The target is a MerR family transcriptional regulator from Nonomuraea muscovyensis.

Target sequence: MEQVADQLGTATEIARALHGLCANLTPAMIRGYAHRGHMVNRGHDKTGRPLYRVGDVLDLLIEKIAG

Starting nanobody, numbered sequentially along the chain: QVQLQESGGGLEQPGGSLRLSCATSGVLDDFNLIGWYRQAPGKQRELVATFIINVGTYYADFVEGRFTISRDNAKNTVYLQMNGLRPEDTAVYYCHAPDSSGPGLDGKHYWGQGTQVTVSS

Computed backbone of the complex, before any changes:
């Protein structure tokens, strides 16, 4: 069952997909979240770039809303 | 300024159902995000389900397919259909939308006053 939150993407792909929600979100911020241990990479694409779960990024953004 | 007004909460038995409504003063397609959070006593407020622009619907893991978010654009109303209710679903449920005038989520957030859902054990 596909839910957009379960899709994987590179930091660039996710920043683009979430642009309408949060135009301030950059690929560097997403990679930084992973570097600091706030989320884990979920594998790599064919060219070796890290893949992240869209939902993991959303959870971090949404945590700020919940307070 | 956006106004959000929840209704439809109440007392239910485990396994029961409720439908929550959130009437908005704005046009639903203008929201980057609009949906439902809940807060149980002594706990942090948490996401239940929301519409997210260009993403679609997003549900918290604990929903486990039991709740469905929907909308009626003509009525500017968002719904949460809650099935298979459990005692741990007991909370105040809030409708939420961020201020869509800014470039991110750092701006003002609008919350309704909340509607109580109680599921007896």
């Amino acid at each position: 069952m596909e839910q957009v939150a379960d899709q994987l993407g590179t930091a660039t792909e996710i920043a683009r997909a979430l642009h309408g929600l949060c135009a301030n979100l950059t690929p560097a911020m997403i990679r930084g979240y992973a570097h600091r241990g706030h989320m884990v990479n979920r594998g790599h694409d064919k060219t070796g770039r890290p893949l992240y779960r869209v939902g993991d990024v959303l959870d971090l953004l949404i945590e700020k809303i919940a307070g | 300024q956006v106004q959000l007004q929840e209704s439809g909460g109440g007392l239910e038995q485990p396994g029961g159902s409720l439908r929550l409504s959130c009437a908005t003063s704005g046009v639903l397609d203008d929201f980057n995000l609009i949906g439902w959070y809940r807060q149980a006593p002594g706990k942090q407020r948490e996401l239940v389900a929301t519409f997210i622009i260009n993403v679609g619907t997003y549900y918290a893991d604990f929903v486990e397919g039991r709740f469905t978010i929907s909308r009626d654009n003509a009525k500017n109303t968002v719904y949460l259909q809650m099935n298979g209710l459990r005692p741990e679903d007991t909370a105040v449920y809030y409708c939420h939308a961020p201020d869509s005038s800014g470039p991110g989520l750092d701006g003002k957030h609008y919350w309704g006053q909340g509607t109580q859902v109680t599921v007896s054990s």

Every structure here, and every gain or loss in binding, is computed rather than measured.

The first step is Ile52Val in the binder's CDR2, where isoleucine rests against target Leu21 and Leu58. Against the starting design, the variant wins on predicted affinity and becomes the current lead. Valine keeps only the Leu21 contact, while binder Tyr58 settles against target Asp59. A smaller side chain may let its neighbors seat better, though the contacts give no clear explanation.

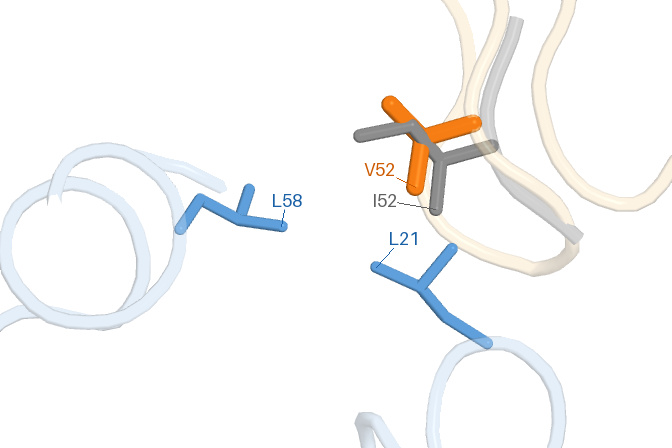
Ile52Val beside target Leu21 and Leu58, with the old side chain gray, the new one orange and target residues blue. Each close-up shows one of several predicted models, with close polar atoms joined by dashes; the text follows the consensus of the predictions, so the two can differ.

The next step combines Thr50Val in CDR2 with Pro103Leu and Leu105Arg in CDR3. Thr50 grazes target Ile62, Pro103 makes backbone hydrogen bonds with target Ala23 and Asn24, and Leu105 touches target Leu21. These swaps produce much weaker predicted binding. No reliable pose emerges, but placing a charge on a hydrophobic surface and freeing a proline-stiffened backbone are both plausible costs.

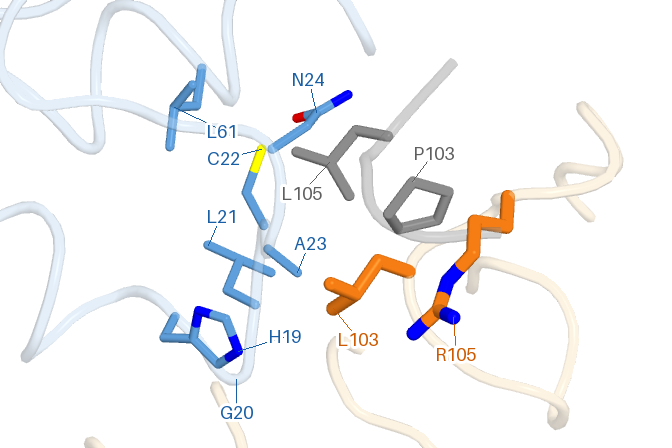
Pro103Leu and Leu105Arg laid onto the earlier pose, near target Leu21, Ala23, Asn24 and Leu61.

Tyr58Lys comes with Pro98Phe, Ser101Gly and Asp106Gly in CDR3. Tyr58, in CDR2, lies against target Ala5, Leu58 and Ile62 and hydrogen-bonds to Asp59 and the Gly55 backbone. Asp106 forms a salt bridge with target Lys64, while Pro98 and Ser101 have no stable partner. Together, the swaps appear to strongly disfavor modelled binding. The complex cannot be placed with confidence, perhaps because both the ring and the salt bridge are gone.

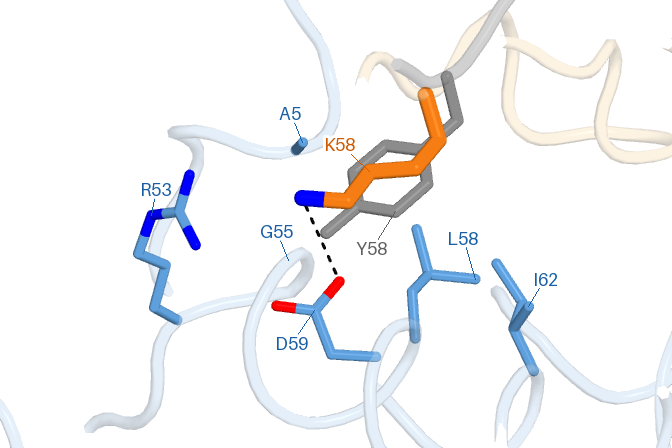
Tyr58Lys among target Ala5, Gly55, Leu58, Asp59 and Ile62.

Thr57Pro in CDR2 joins Pro98Tyr and His109Asn in CDR3. Of the old residues, only His109 steadily touches the target, at Ile65. Against the current lead, this variant wins by a wide margin on predicted affinity, and all three swaps carry forward. Tyr98 spans target Leu21 and Ile65, Asn109 hydrogen-bonds to the Ile65 backbone, and Pro57 brushes target Gln3. The added ring and hydrogen bond probably outweigh the contacts that binder Tyr37 and His96 give up, although no swap can be credited alone.

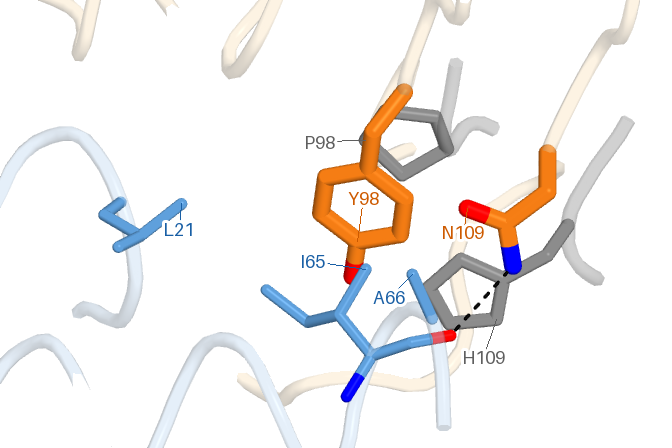
His109Asn and Pro98Tyr with target Leu21, Ile65 and Ala66.

Asp30Ser in CDR1 accompanies Pro57Ile, Tyr58His and Leu105Gly. Asp30 has no stable contact, Pro57 skims target Gln3, Tyr58 occupies its site around target Leu58, and Leu105 now meets target Cys22, Lys64 and Ile65. What the set produces is weaker computed binding. His58 keeps the bond to target Asp59 but loses Ala5 and Ile62. Gly105 holds nothing, and binder Pro103 loses its backbone bonds, so reduced packing in both loops is a likely cause.

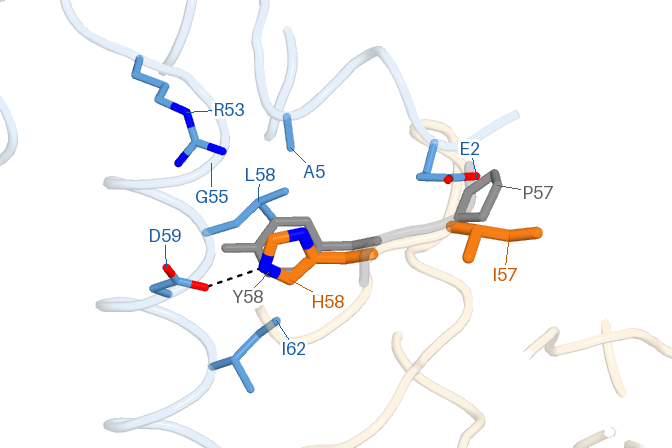
Tyr58His and Pro57Ile near target Ala5, Gly55, Leu58 and Asp59.

Val55Arg, Pro57Val and Tyr59Phe all fall in CDR2. Val55 sits against target Val4, while Pro57 grazes target Gln3 and the Tyr59 backbone hydrogen-bonds to it. As a group, they appear to disfavor predicted binding heavily. Arg55 reaches target Gln7 and Ala17 instead of Val4, Phe59 keeps the backbone bond, and binder Pro103 again lets go. The new contacts seem a poor exchange for those lost.

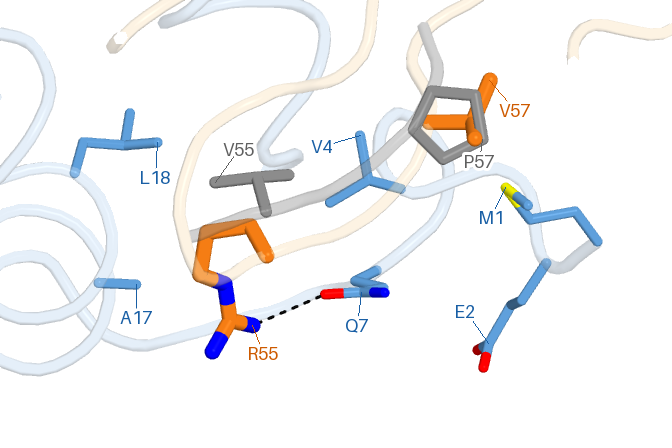
Val55Arg and Pro57Val near target Val4, Gln7 and Ala17.

Next come Ile53Thr, Asn54Asp and Tyr59Asn in CDR2, with Ser101Gly. Ile53 touches target Gly20, Asn54 just reaches it, Tyr59 bonds to target Gln3, and Ser101 has no steady partner. The variant beats the current lead on predicted affinity and replaces it. Thr53 and Asp54 keep similar contacts, Asn59 releases Gln3, and binder Leu105 adds target Leu61. Better seating of that leucine may help, but the contacts do not single out a responsible swap.

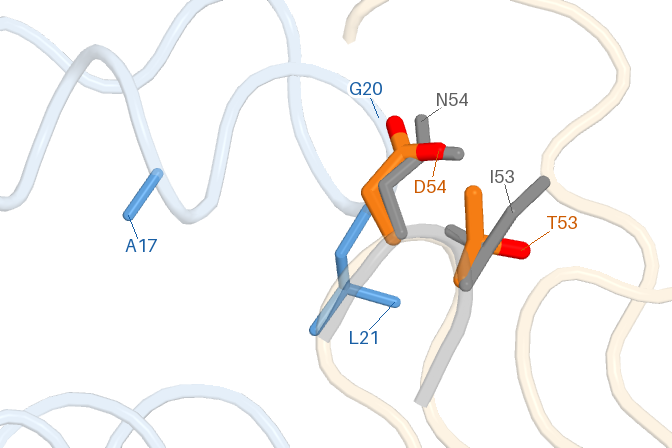
Ile53Thr and Asn54Asp beside target Ala17, Gly20 and Leu21.

Pro57Arg is tried with Tyr98Met and Asn109Phe. Pro57 now has no lasting contact, Tyr98 bridges target Leu21 and Ile65, and Asn109 bonds to the Ile65 backbone. The result is far weaker modelled binding. There is no trustworthy pose to inspect, but methionine lacks the broad ring and a phenylalanine side chain cannot donate that hydrogen bond, either of which could matter.

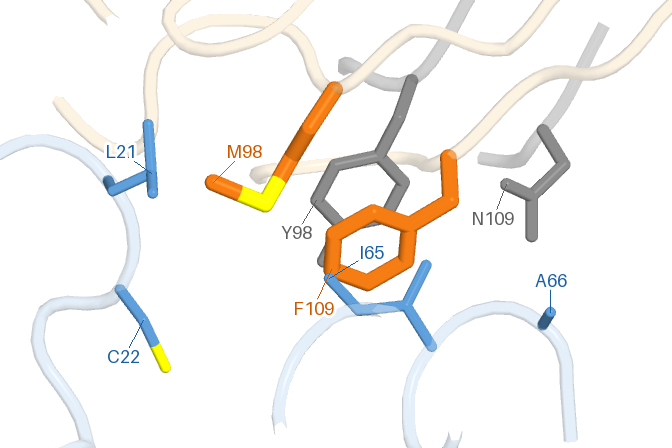
Tyr98Met and Asn109Phe with target Leu21, Cys22, Ile65 and Ala66.

Asn32Phe in CDR1 arrives with Asn59Arg and Asn109Arg. Asn32 and Asn109 hydrogen-bond to the target backbone at Gly20 and Ile65 respectively, and Asn59 is unengaged. Taken together, the swaps appear sharply unfavorable for predicted binding. Arg109 preserves its bond, whereas Phe32 trades its own for packing against target Gly20 and Leu21. Binder Thr53 and Val52 lose their contacts there, which suggests that the ring crowds them out.

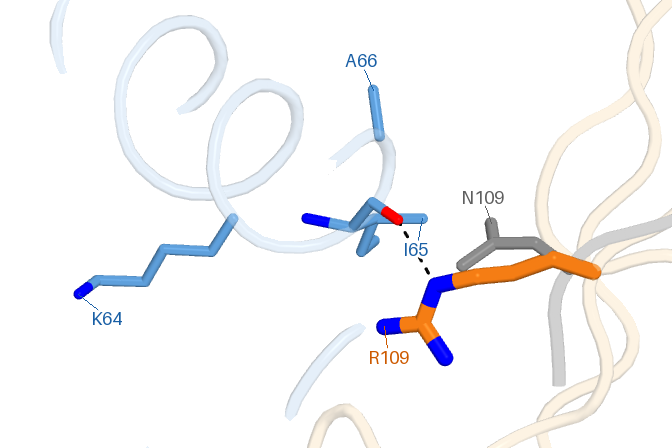
Asn109Arg beside target Lys64, Ile65 and Ala66.

Another step makes Val55Gly, Pro57Val and Leu105Ile. Val55 covers target Val4, Pro57 is free, and Leu105 nestles among target Cys22, Leu61, Lys64 and Ile65. Against the current lead, the variant loses badly on computed affinity. Val57 gains a backbone bond to target Val4, but neither Gly55 nor Ile105 holds a contact, and binder Val52 also disengages. The bond apparently cannot repay so much hydrophobic packing.

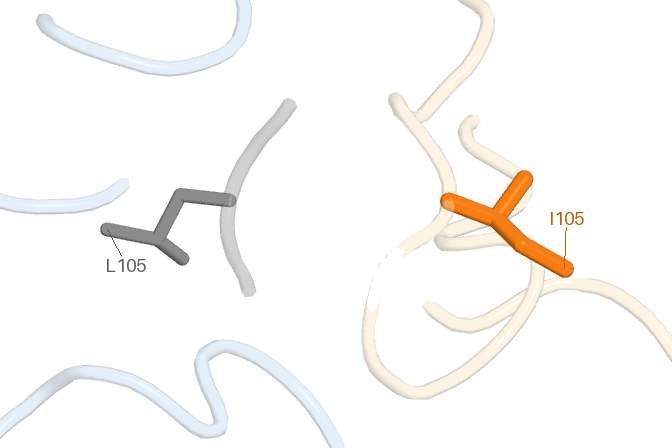
Leu105Ile, with the old binder laid onto the new pose.

Gly104Lys changes a CDR3 residue that lightly touches target Leu21, Cys22 and Asn24. What it produces is weaker predicted binding. Lysine grazes only Asn24, and elsewhere binder Asp61 gains a salt bridge with target Arg53. These contacts explain little, though glycine may permit a close approach or backbone turn that lysine resists.

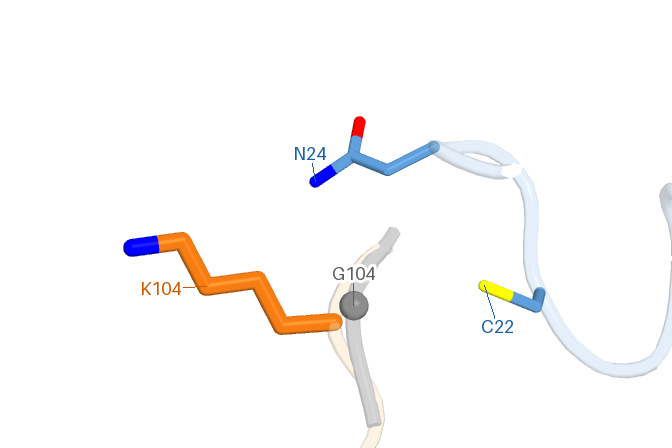
Gly104Lys near target Cys22 and Asn24.

Leu33Gly in CDR1 is combined with Tyr58Ser, Tyr98Gln and Leu105Met. Leu33 and Tyr98 both lie across target Leu21 and Ile65, while Tyr58 and Leu105 fill their sites by target Leu58 and Leu61. Collectively, the swaps appear to disfavor modelled binding severely. No dependable pose is found, plausibly because all three loops lose nonpolar surface at once.

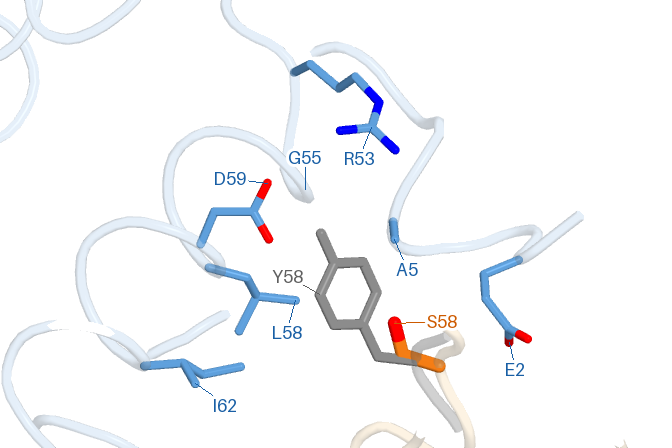
Tyr58Ser laid onto the earlier pose, among target Ala5, Leu58, Asp59 and Ile62.

Asn32Lys, Tyr58Thr, Leu105His and Asn109Leu follow. Asn32, Tyr58 and Asn109 bond to the target backbone at Gly20, Gly55 and Ile65, and Leu105 sits by target Cys22 and Leu61. This variant falls far behind the current lead on predicted affinity. Its placement is too uncertain to read, but the replacements probably lack the reach or chemistry to reproduce those bonds.

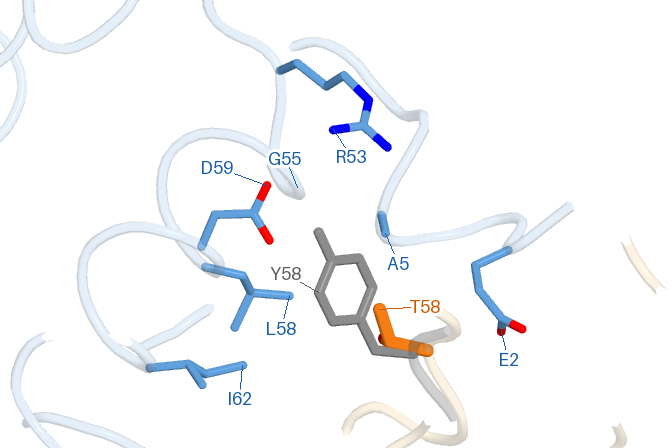
Tyr58Thr laid onto the earlier pose, near target Gly55, Leu58, Asp59 and Ile62.

Leu105Val alters only the residue lodged among target Cys22, Leu61, Lys64 and Ile65. The swap yields weaker computed binding. Valine makes no lasting contact, and binder Pro103 loses its bonds to target Ala23 and Asn24. Because this swap is isolated, it suggests that leucine's length and shape both fill the site and help hold the neighboring backbone in place.

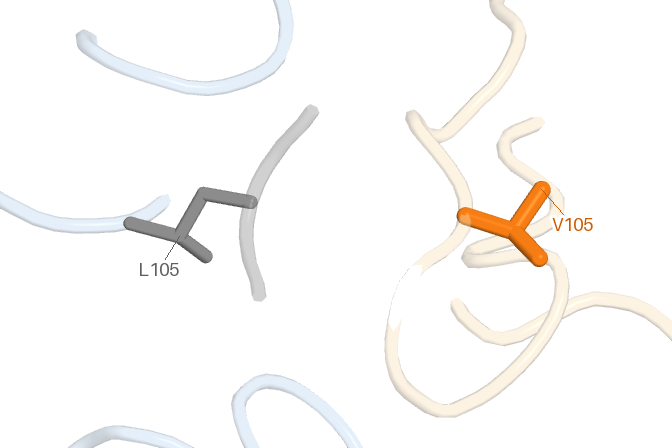
Leu105Val, with the old binder laid onto the new pose.

Leu33Lys joins Ser100Lys, Gly104Lys and Leu105Phe in CDR3. Leu33 covers target Leu21 and Ile65, Ser100 and Gly104 skim Leu21, and Leu105 fills its usual site. In combination, they appear to strongly disfavor predicted binding. Phe105 retains the leucine's partners, but Lys33 moves to target Ile62 and binder Pro103 loses its bond to target Ala23. Added lysines around a hydrophobic patch are a likely burden, though the larger ring may contribute.

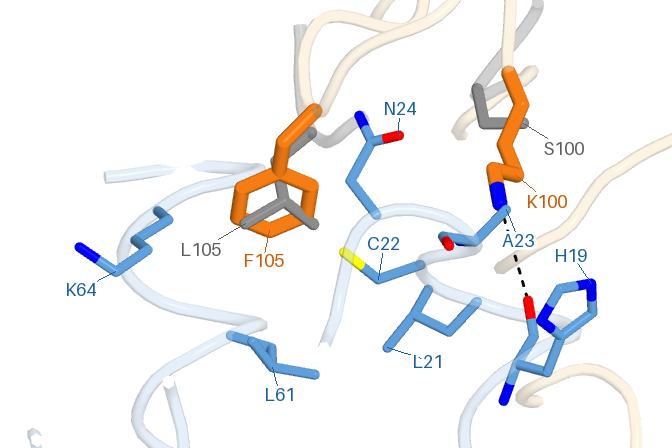
Leu105Phe and Ser100Lys near target Leu21, Cys22, Leu61 and Lys64.

Tyr58Arg replaces the tyrosine that lies against target Ala5, Leu58 and Ile62 and bonds to Gly55 and Asp59. Against the current lead, the variant loses on predicted affinity. Arginine forms a salt bridge with target Asp59, but gives up Gly55 and Ile62 and approaches target Arg53. Repulsion and lost packing probably outweigh the new ion pair.

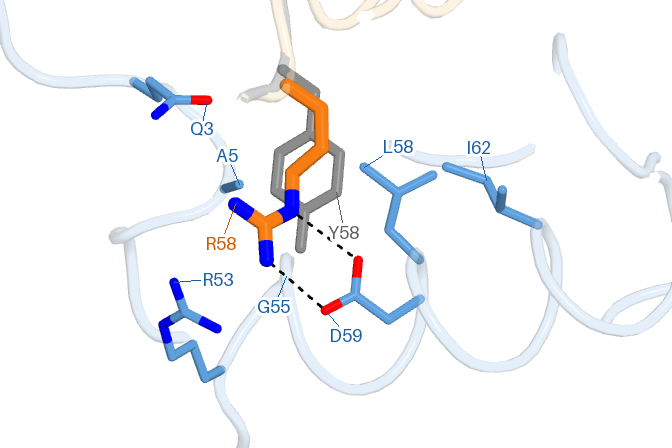
Tyr58Arg among target Arg53, Gly55, Leu58, Asp59 and Ile62.

Pro57Ile, Tyr58Leu and Leu105Gly change the unengaged proline, that same tyrosine, and the leucine beside target Cys22 and Leu61. They produce much weaker modelled binding. The pose shifts, and Ile57 forms backbone bonds with target Glu2 and Val4. Binder Leu58 keeps some packing but no hydrogen bonds, and Gly105 is out of contact. The gains at the target's N-terminus seem unable to replace these anchors.

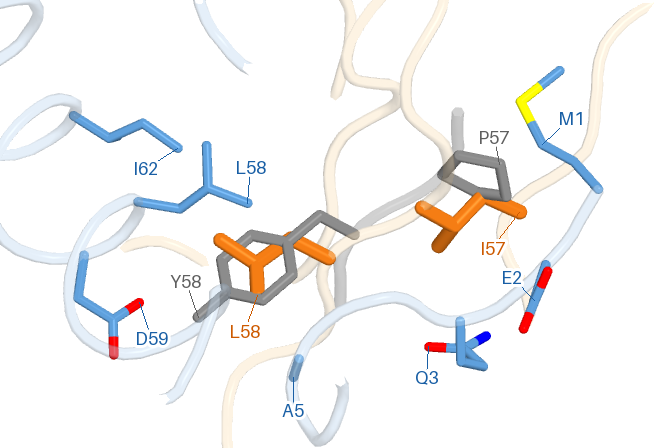
Tyr58Leu and Pro57Ile near target Met1, Glu2, Gln3, Ala5 and Leu58.

The best design overall carries Ile52Val, Ile53Thr, Asn54Asp, Thr57Pro, Tyr59Asn, Pro98Tyr, Ser101Gly and His109Asn. It is predicted to bind far better than the starting nanobody, with a confidently modelled interface.

Final sequence: QVQLQESGGGLEQPGGSLRLSCATSGVLDDFNLIGWYRQAPGKQRELVATFVTDVGPYNADFVEGRFTISRDNAKNTVYLQMNGLRPEDTAVYYCHAYDSGGPGLDGKNYWGQGTQVTVSS

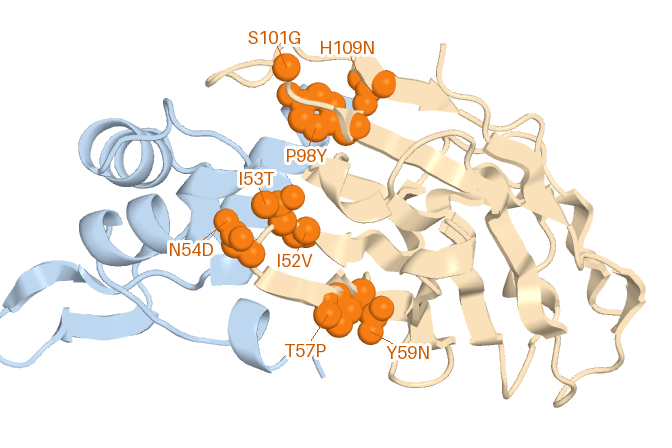
The whole final complex, with the target pale blue, the binder pale orange and side chains that differ from the start as orange spheres.

The predictions favor a binder that covers the target's hydrophobic helical surface, around Leu21, Leu58, Leu61, Ile62 and Ile65, and hydrogen-bonds to the backbone at its edges. Single swaps give the firmest evidence. At binder position 58 they favor tyrosine, which packs and hydrogen-bonds at once. They also favor leucine over the shorter valine at 105, valine over isoleucine at 52, and glycine over lysine at 104.

Combined swaps suggest, less directly, keeping binder Leu33 and Tyr98 across target Leu21 and Ile65, and binder Val55 against target Val4. Binder Asn32 and Asn109 supply compact hydrogen-bonding side chains, while Pro103 pairs its backbone with the target loop at Ala23 and Asn24. The predictions discourage adding positive charge near the hydrophobic patch or target Arg53, shrinking the anchoring side chains, and gaining contacts at the target's N-terminus at the expense of the central packing.